# Design review: a minibinder for the ribonuclease P protein component

The target is the ribonuclease P protein component from unclassified Candidatus Peregrinibacteria.

Target sequence: MLKKIHRLTTKEVKRVLGRNRQFATAFFLVKFLVNRQKFSRFSILVSAKLDNRATQRNLIRRRAYEAIRRNWDKLNSTTDAILIAKRQIIGISYAEIEKDILNLFDKLEKETGRKSEISNS

Starting binder: QRSFEERLEEFMDVFIEYLFNLPGDMKEIFARLMKRFGLSEKEFDRMLDKALALQNPYDENFGAQ

The predicted pose of the binder on its target:
């Protein structure tokens, strides 16, 4: 599970929402900003309209947070990001969530302009 | 209790729907939420705080085994 310091507080979520930068991936609408911390922070939002069972919504959150945690070394930006689950996430495998998280990390890097710092391919 | 938590879930569900379906300024989205739920700015801020807290249940950190 992703450590608490790498998850956004409610105040931080509200700040990200106020800045309104975004993109989408296959399974998430992503709202984000560049932070002044030494590390990225995330929050996962899952609507009850996707599944009315809290246990299933928490499973989606846990899998997304686990994919972020497991691939932390591939994250090349320092951003606060809110991941809002799309309906397309219903019924997919962990492997597909993880693939989408890696794509999301690449998009965060491109959107924040970190091109000159990491050039190892 | 259940009814307050259910209202927070409804609030969050509508907010997420607006995020997906309403193009434009977050100020307008917030204004639409306040109007729909009959909330002042202070009530909206408190409601949003509580709704966001439910999206990140703490038991997963303390109950991990």
């Amino acid at each position: 599970m992703l450590k608490k310091i790498h998850r956004l507080t409610t105040k931080e979520v509200k700040r990200v929402l106020g800045r309104n930068r975004q993109f989408a991936t296959a399974f998430f609408l992503v709202k984000f900003l560049v932070n002044r911390q030494k590390f990225s922070r995330f929050s996962i939002l899952v609507s009850a309209k996707l599944d009315n069972r809290a246990t299933q919504r928490n499973l989606i959150r846990r899998r997304a947070y686990e994919a972020i945690r497991r691939n932390w070394d591939k994250l090349n930006s320092t951003t606060d990001a809110i991941l809002i689950a799309k309906r397309q996430i219903i019924g997919i495998s962990y492997a597909e969530i993880e693939k989408d998280i890696l794509n999301l990390f690449d998009k965060l890097e491109k959107e924040t302009g970190r091109k000159s710092e990491i050039s190892n391919s | 209790q259940r009814s307050f938590e259910e209202r927070l879930e409804e609030f969050m569900d509508v907010f997420i729907e607006y995020l997906f379906n309403l193009p434009g300024d977050m100020k307008e989205i917030f204004a639409r939420l306040m109007k729909r739920f009959g909330l002042s700015e202070k009530e909206f801020d408190r409601m949003l705080d509580k709704a966001l807290a439910l999206q990140n249940p703490y038991d997963e950190n303390f109950g991990a085994q």

All structures and binding outcomes here are computed predictions, and none comes from an assay.

## Helix 1 and its partner sites

Carrying D13N, the binder forms a complex predicted to be about as stable as the starting design, which remains the baseline. Like aspartate, N13 hydrogen-bonds to target S47 and the backbone of A48 while resting against A48 and K49. This suggests that the site needs a short hydrogen-bonding group more than a negative charge.

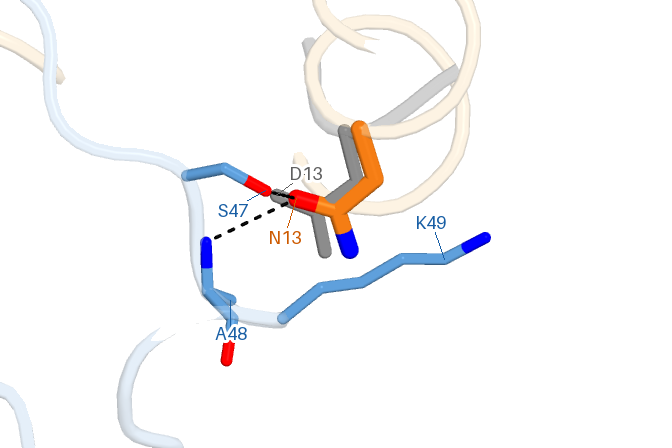
D13N beside target S47, A48 and K49, with the old side chain in gray, the new one in orange and target residues in blue. Dashes in these pictures mark polar contacts in a single prediction; the text follows the consensus of the predictions, so the two can differ.

Where E9K/E60W is made, predicted affinity is preserved, and the baseline stands. Binder E9 gives up its salt bridge with target R57, and the lysine puts a like charge near that arginine. Position 60 makes no lasting contact with either side chain. New contacts elsewhere, including binder F30 with target L17, may compensate, or the salt bridge may simply be worth little.

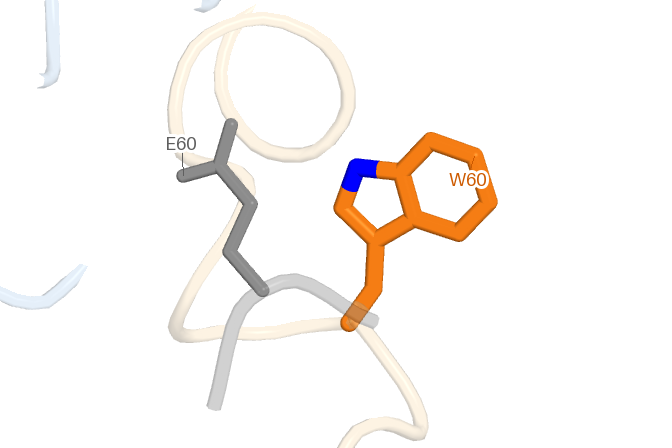
E60W, with the old binder laid onto the new pose and no target residue near enough to draw.

In silico, F20M/L48G should lower affinity for the target, so it is set aside. Binder F20 lies against target L29, I84 and K86, whereas methionine keeps L29 and I84 but misses K86. Glycine removes the side chain that leaned on target K14 and only grazes T10. The binder moves, and its D13 loses the hydrogen bond to target S47. Both replacements give up nonpolar contact, and glycine also tends to weaken a helix, so either could be responsible.

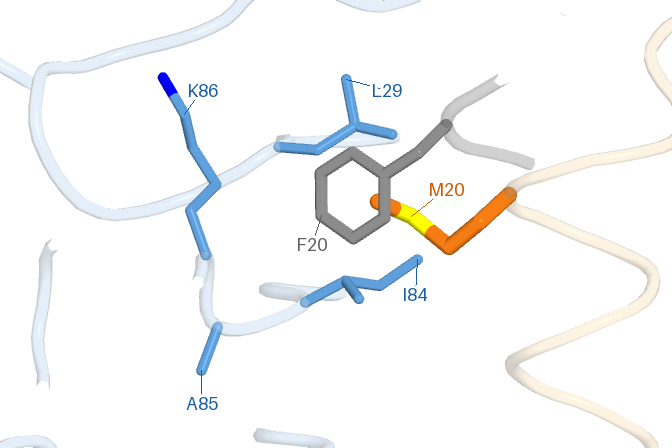
F20M with target L29, I84, A85 and K86.

The predicted effect of E9G/Y58V on binding is unfavorable, and the baseline is retained. Binder position 9 loses its salt bridge to target R57, and valine fails to keep the contact Y58 made with target K4. Binder M12 also leaves target L45. Since E9K broke the same bridge without evident cost, glycine's flexibility in helix 1 or the missing tyrosine seems a likelier explanation.

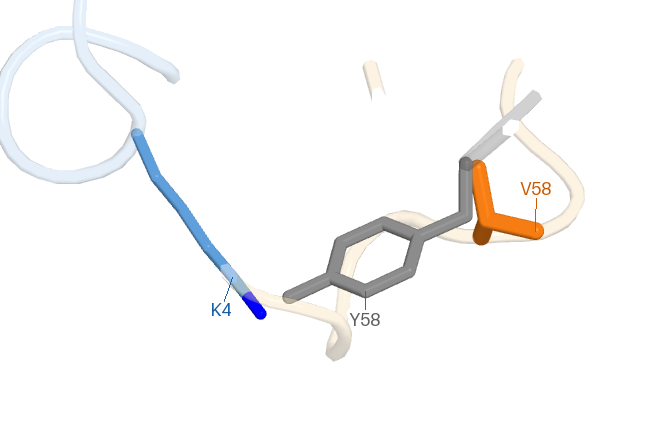
Y58V with target K4.

## Helix contacts around target V13 and L17

Judged against the baseline, the F15L/L52I variant's predicted hold on the target is firmer, and it becomes the new baseline. Binder I52 meets target T10, V13 and K14 just as leucine did. L15 only brushes target L17, which phenylalanine contacted more fully, and binder M12 loses target L45. The contacts do not explain the gain, and neither replacement can be credited alone.

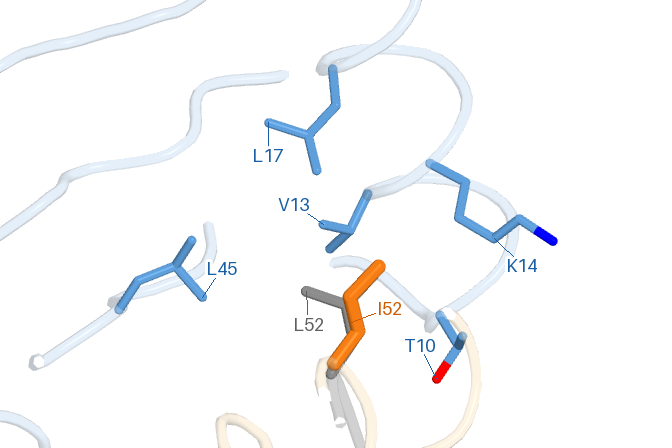
L52I among target T10, V13, K14, L17 and L45.

Carrying E9Q/F30L, the modelled complex appears less stable than the baseline, and the pair is dropped. Binder Q9 replaces the salt bridge with hydrogen bonds to target R57 and the V46 backbone, and also lies against A48 and R57. However, L30 no longer reaches target L17 as phenylalanine did, the binder repositions, and its D13 leaves target K49. The new polar contacts apparently cannot offset these changes.

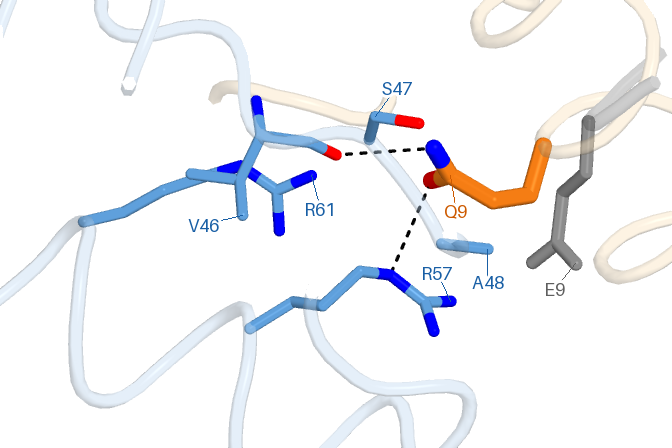
E9Q with target V46, S47, A48, R57 and R61.

## The C-terminal loop and helix 3

Where E60K is made, computed affinity holds level, and the baseline keeps E60. Neither side chain at this binder loop position engages the target consistently, which probably explains why a charge reversal is tolerated.

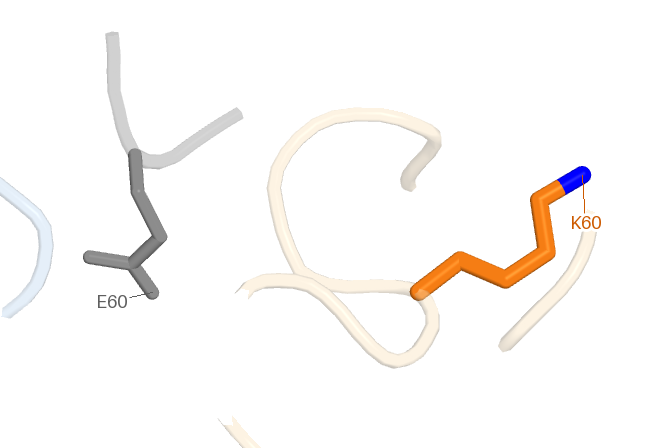
E60K, with the old binder laid onto the new pose and no target residue within drawing range.

In silico, N56L should raise affinity, and it joins the baseline. The binder's asparagine had no persistent partner, but leucine settles against target T9 and T10. Neighboring binder P57 gains contact with target M1, R7 and Y65, while binder L19 and M26 lose contact with target L17 and G18, respectively. This replacement is made alone, so the gain belongs to it. A plausible reading is that leucine covers the threonines' nonpolar surfaces and anchors the loop.

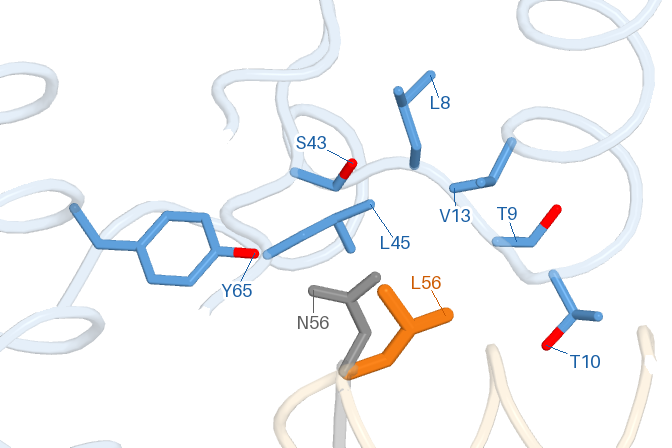
N56L with target L8, T9, T10, V13, S43, L45 and Y65.

The predicted effect of I52M/L56A is strongly unfavorable, and neither replacement is kept. Binder M52 retains target V13 but exchanges T10 and K14 for L45. A56 gives up target T9 and T10 and comes only lightly against N58 and R61. The binder sits differently, and its D49 loses the salt bridge to target K14. Removing the leucine likely accounts for some of the loss, though the methionine's share cannot be separated.

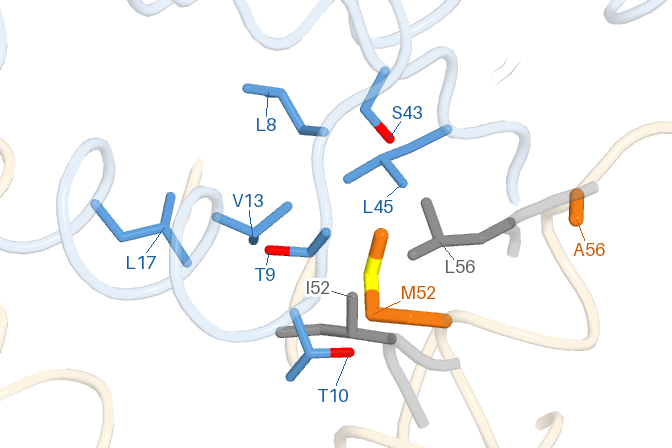
I52M/L56A with target L8, T9, T10, V13, L17, S43 and L45.

Against the baseline, the I52F/D59W variant's predicted hold is far looser, and it is discarded. Binder F52 leaves target T10 and K14 and lies against V13, S43, L45 and I82. W59 trades the aspartate's salt bridge with target R7 for a faint contact with I5. The binding geometry changes, drawing binder D49 away from target T10 and K14. The ring may be too bulky for the original arrangement, but the lost salt bridge could matter as well.

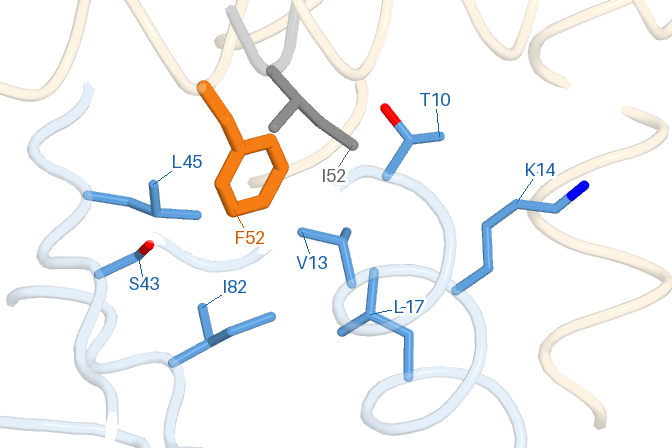
I52F with target T10, V13, K14, L17, S43, L45 and I82.

Carrying D49T, the modelled complex appears as stable as the baseline, which keeps its aspartate. Binder T49 stays against target T10 and offers K14 a hydrogen bond in place of the salt bridge. A neutral polar partner seems sufficient for that lysine, at least with binder D45 also available.

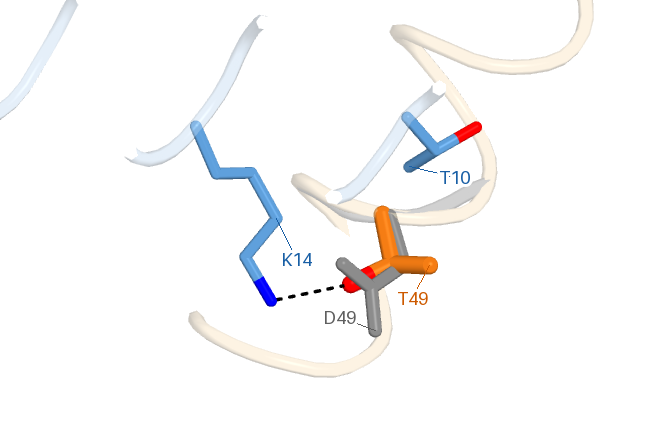
D49T with target T10 and K14.

## Helix 1 and the adjoining loops

Where E9I/L19M is made, predicted affinity climbs, and both replacements enter the baseline. Binder I9 abandons the salt bridge with target R57 and merely skims A48. At binder position 19, leucine touched target K31, while methionine spans L17, K31 and I84. Binder F62 loses target Y65. The longer, flexible methionine plausibly helps by linking the target's helix to its strands, although the pair does not isolate its contribution.

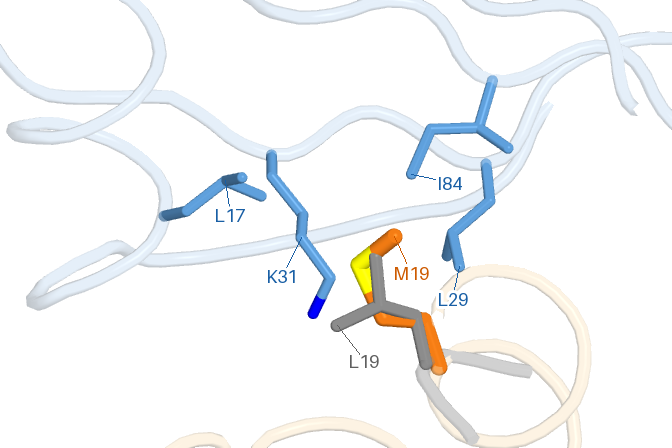
L19M with target L17, L29, K31 and I84.

In silico, R7Q/L39M should not alter affinity, and the baseline is unchanged. Binder position 7 in helix 1 and position 39 in a loop both lack sustained target contact before and after, consistent with little role in recognition.

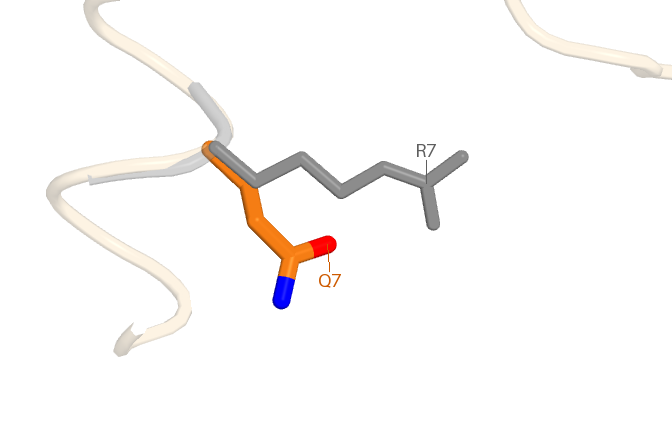
Binder R7Q, with no target residue close enough to draw.

The computed effect of D13N/P23H on binding is essentially null, and the pair is not adopted. Binder N13 again reproduces the aspartate's hydrogen bonds to target S47 and the A48 backbone, along with its contact with K49. H23 just reaches target Q22 from a loop where proline had no regular partner, apparently too lightly to matter.

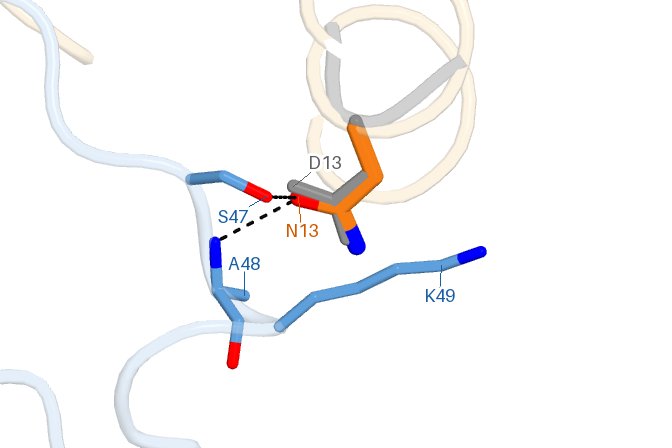
D13N with target S47, A48 and K49.

## Helices 2 and 3 along the target's T10–G18 stretch

Compared with the baseline, the M26L/I52N variant's predicted hold is much looser, so it goes no further. Binder L26 keeps target L17 and adds G18. N52, however, swaps isoleucine's close fit against target T10, V13 and K14 for glancing contacts with L8, T9, T10, V13 and S43. The binder is displaced, its D49 loses the salt bridge to target K14, and its L56 leaves target T9. A polar amide in a site suited to a nonpolar group is the likelier cause, though it is not tested alone.

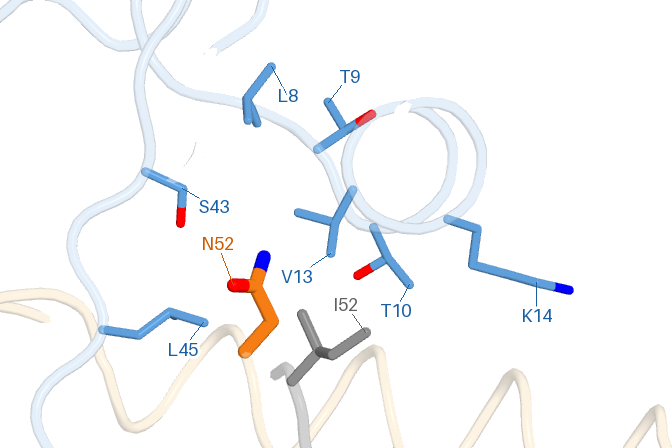
I52N with target L8, T9, T10, V13, K14, S43 and L45.

Carrying F30Y/A53T, the predicted complex is about as stable as the baseline, which stays in place. Binder Y30 only brushes target L17 and G18, where phenylalanine sat against L17. T53 turns alanine's marginal contact with target T10 into a hydrogen bond. The two effects may cancel, or both may be small.

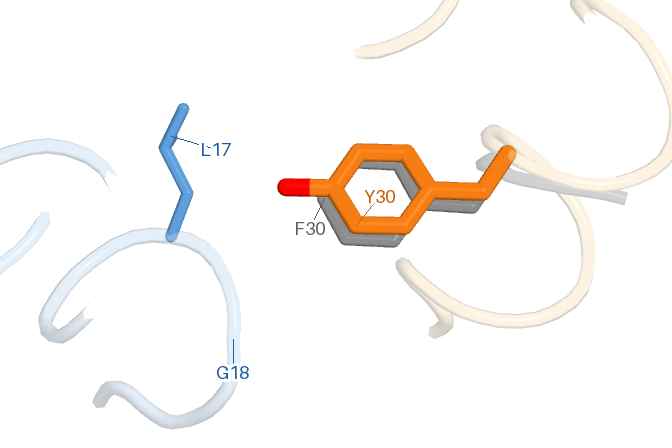
F30Y with target L17 and G18.

## Helix 1 edges and the target's K14 patch

Where R7Q is made alone, predicted affinity is preserved, and the baseline keeps arginine. Binder position 7 again has no consistent target partner, so its positive charge appears dispensable.

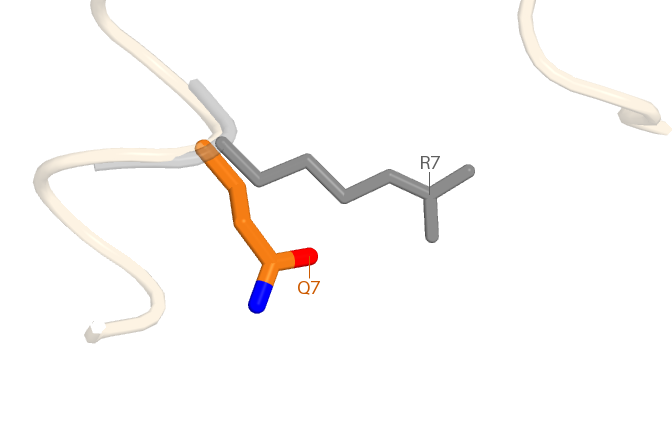
Binder R7Q, shown without target residues because none lies near enough.

In silico, I9M/L48M should leave affinity about where it is, and the baseline carries on. Binder position 9 exchanges a slight contact with target A48 for an equally slight one with R57. M48 leans on target K14 as leucine did, suggesting that either nonpolar side chain can cover the lysine's hydrocarbon stem.

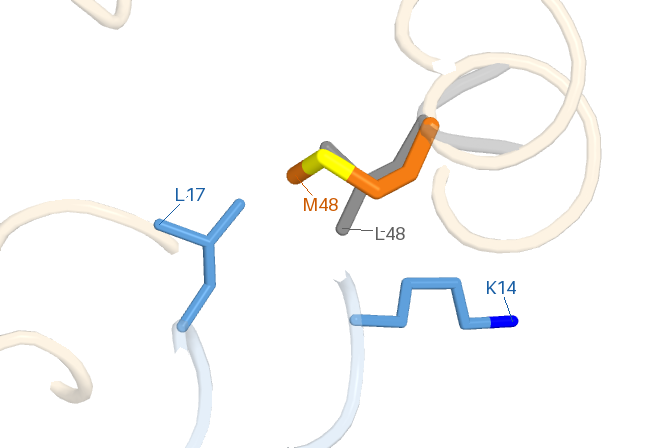
L48M with target K14 and L17.

The predicted effect of M26Q/I52F is unfavorable, and it is not carried forward. Binder Q26 has only weak contact with target L17 and G18, where methionine rested on L17. F52 again leaves target T10 and K14, lying against V13, S43 and L45. The binder reorients and gains helix 1 contacts with target L45 and L17, but its D49 loses the salt bridge to target K14 and its Q55 loses a hydrogen bond to target R61. Similar movement in both I52F candidates points to the ring, though each carries a second replacement.

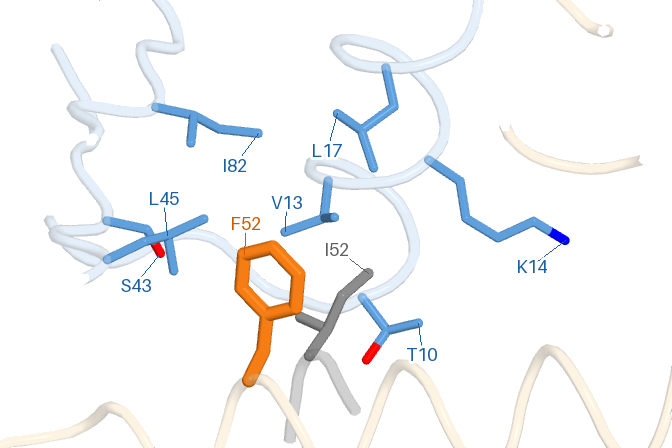
I52F alongside target T10, V13, K14, L17, S43, L45 and I82.

## The assembled interface

The best design combines E9I/F15L/L19M/L52I/N56L. It is predicted to bind far better than the starting design, and its interface is modelled with confidence.

Final binder: QRSFEERLIEFMDVLIEYMFNLPGDMKEIFARLMKRFGLSEKEFDRMLDKAIALQLPYDENFGAQ

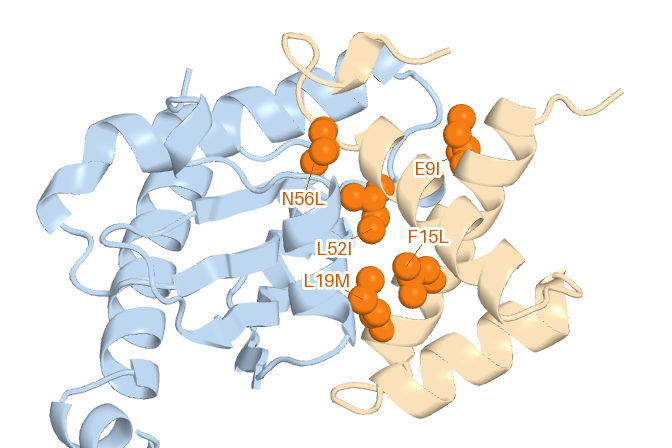
The whole final complex, with the target in pale blue, the binder in pale orange and side chains that differ from the start as orange spheres.

## What this target wants from a binder

The predictions favor a branched aliphatic side chain at binder position 52, against target T10, V13 and K14, with isoleucine in the best design. Methionine, phenylalanine and asparagine are best avoided there: each accompanies a displaced binder and weaker predicted binding, though always with a second replacement. Leucine at binder position 56, against target T9 and T10, is the one improvement shown in isolation. It comes with the adjacent P57 contacting target M1, R7 and Y65.

The models also favor nonpolar coverage of the target's strands and L17. Binder I16 and F20 meet target I84, with F20 extending to L29 and K86. Binder M19 bridges target L17, K31 and I84, while binder M26 and F30 flank target L17. Leucine or methionine suits binder position 48, beside target K14.

Among polar positions, binder 13 takes aspartate or asparagine to bond with target S47 and the A48 backbone, and binder 49 takes aspartate or threonine for target K14. Binder Q55 hydrogen-bonds to target R61 and the V46 backbone. Binder E17, D45 and D59 pair with target K49, K14 and R7, respectively, although their individual value is untested. The salt bridge from binder position 9 to target R57 appears unnecessary, and binder positions 7, 23, 39 and 60 tolerate the replacements tried.

On the evidence of paired replacements, the predictions argue for caution with glycine in the binder's helices and with shrinking its F20, F30, L56 or Y58. They favor added contacts that leave helix 3 seated against target T10 and K14.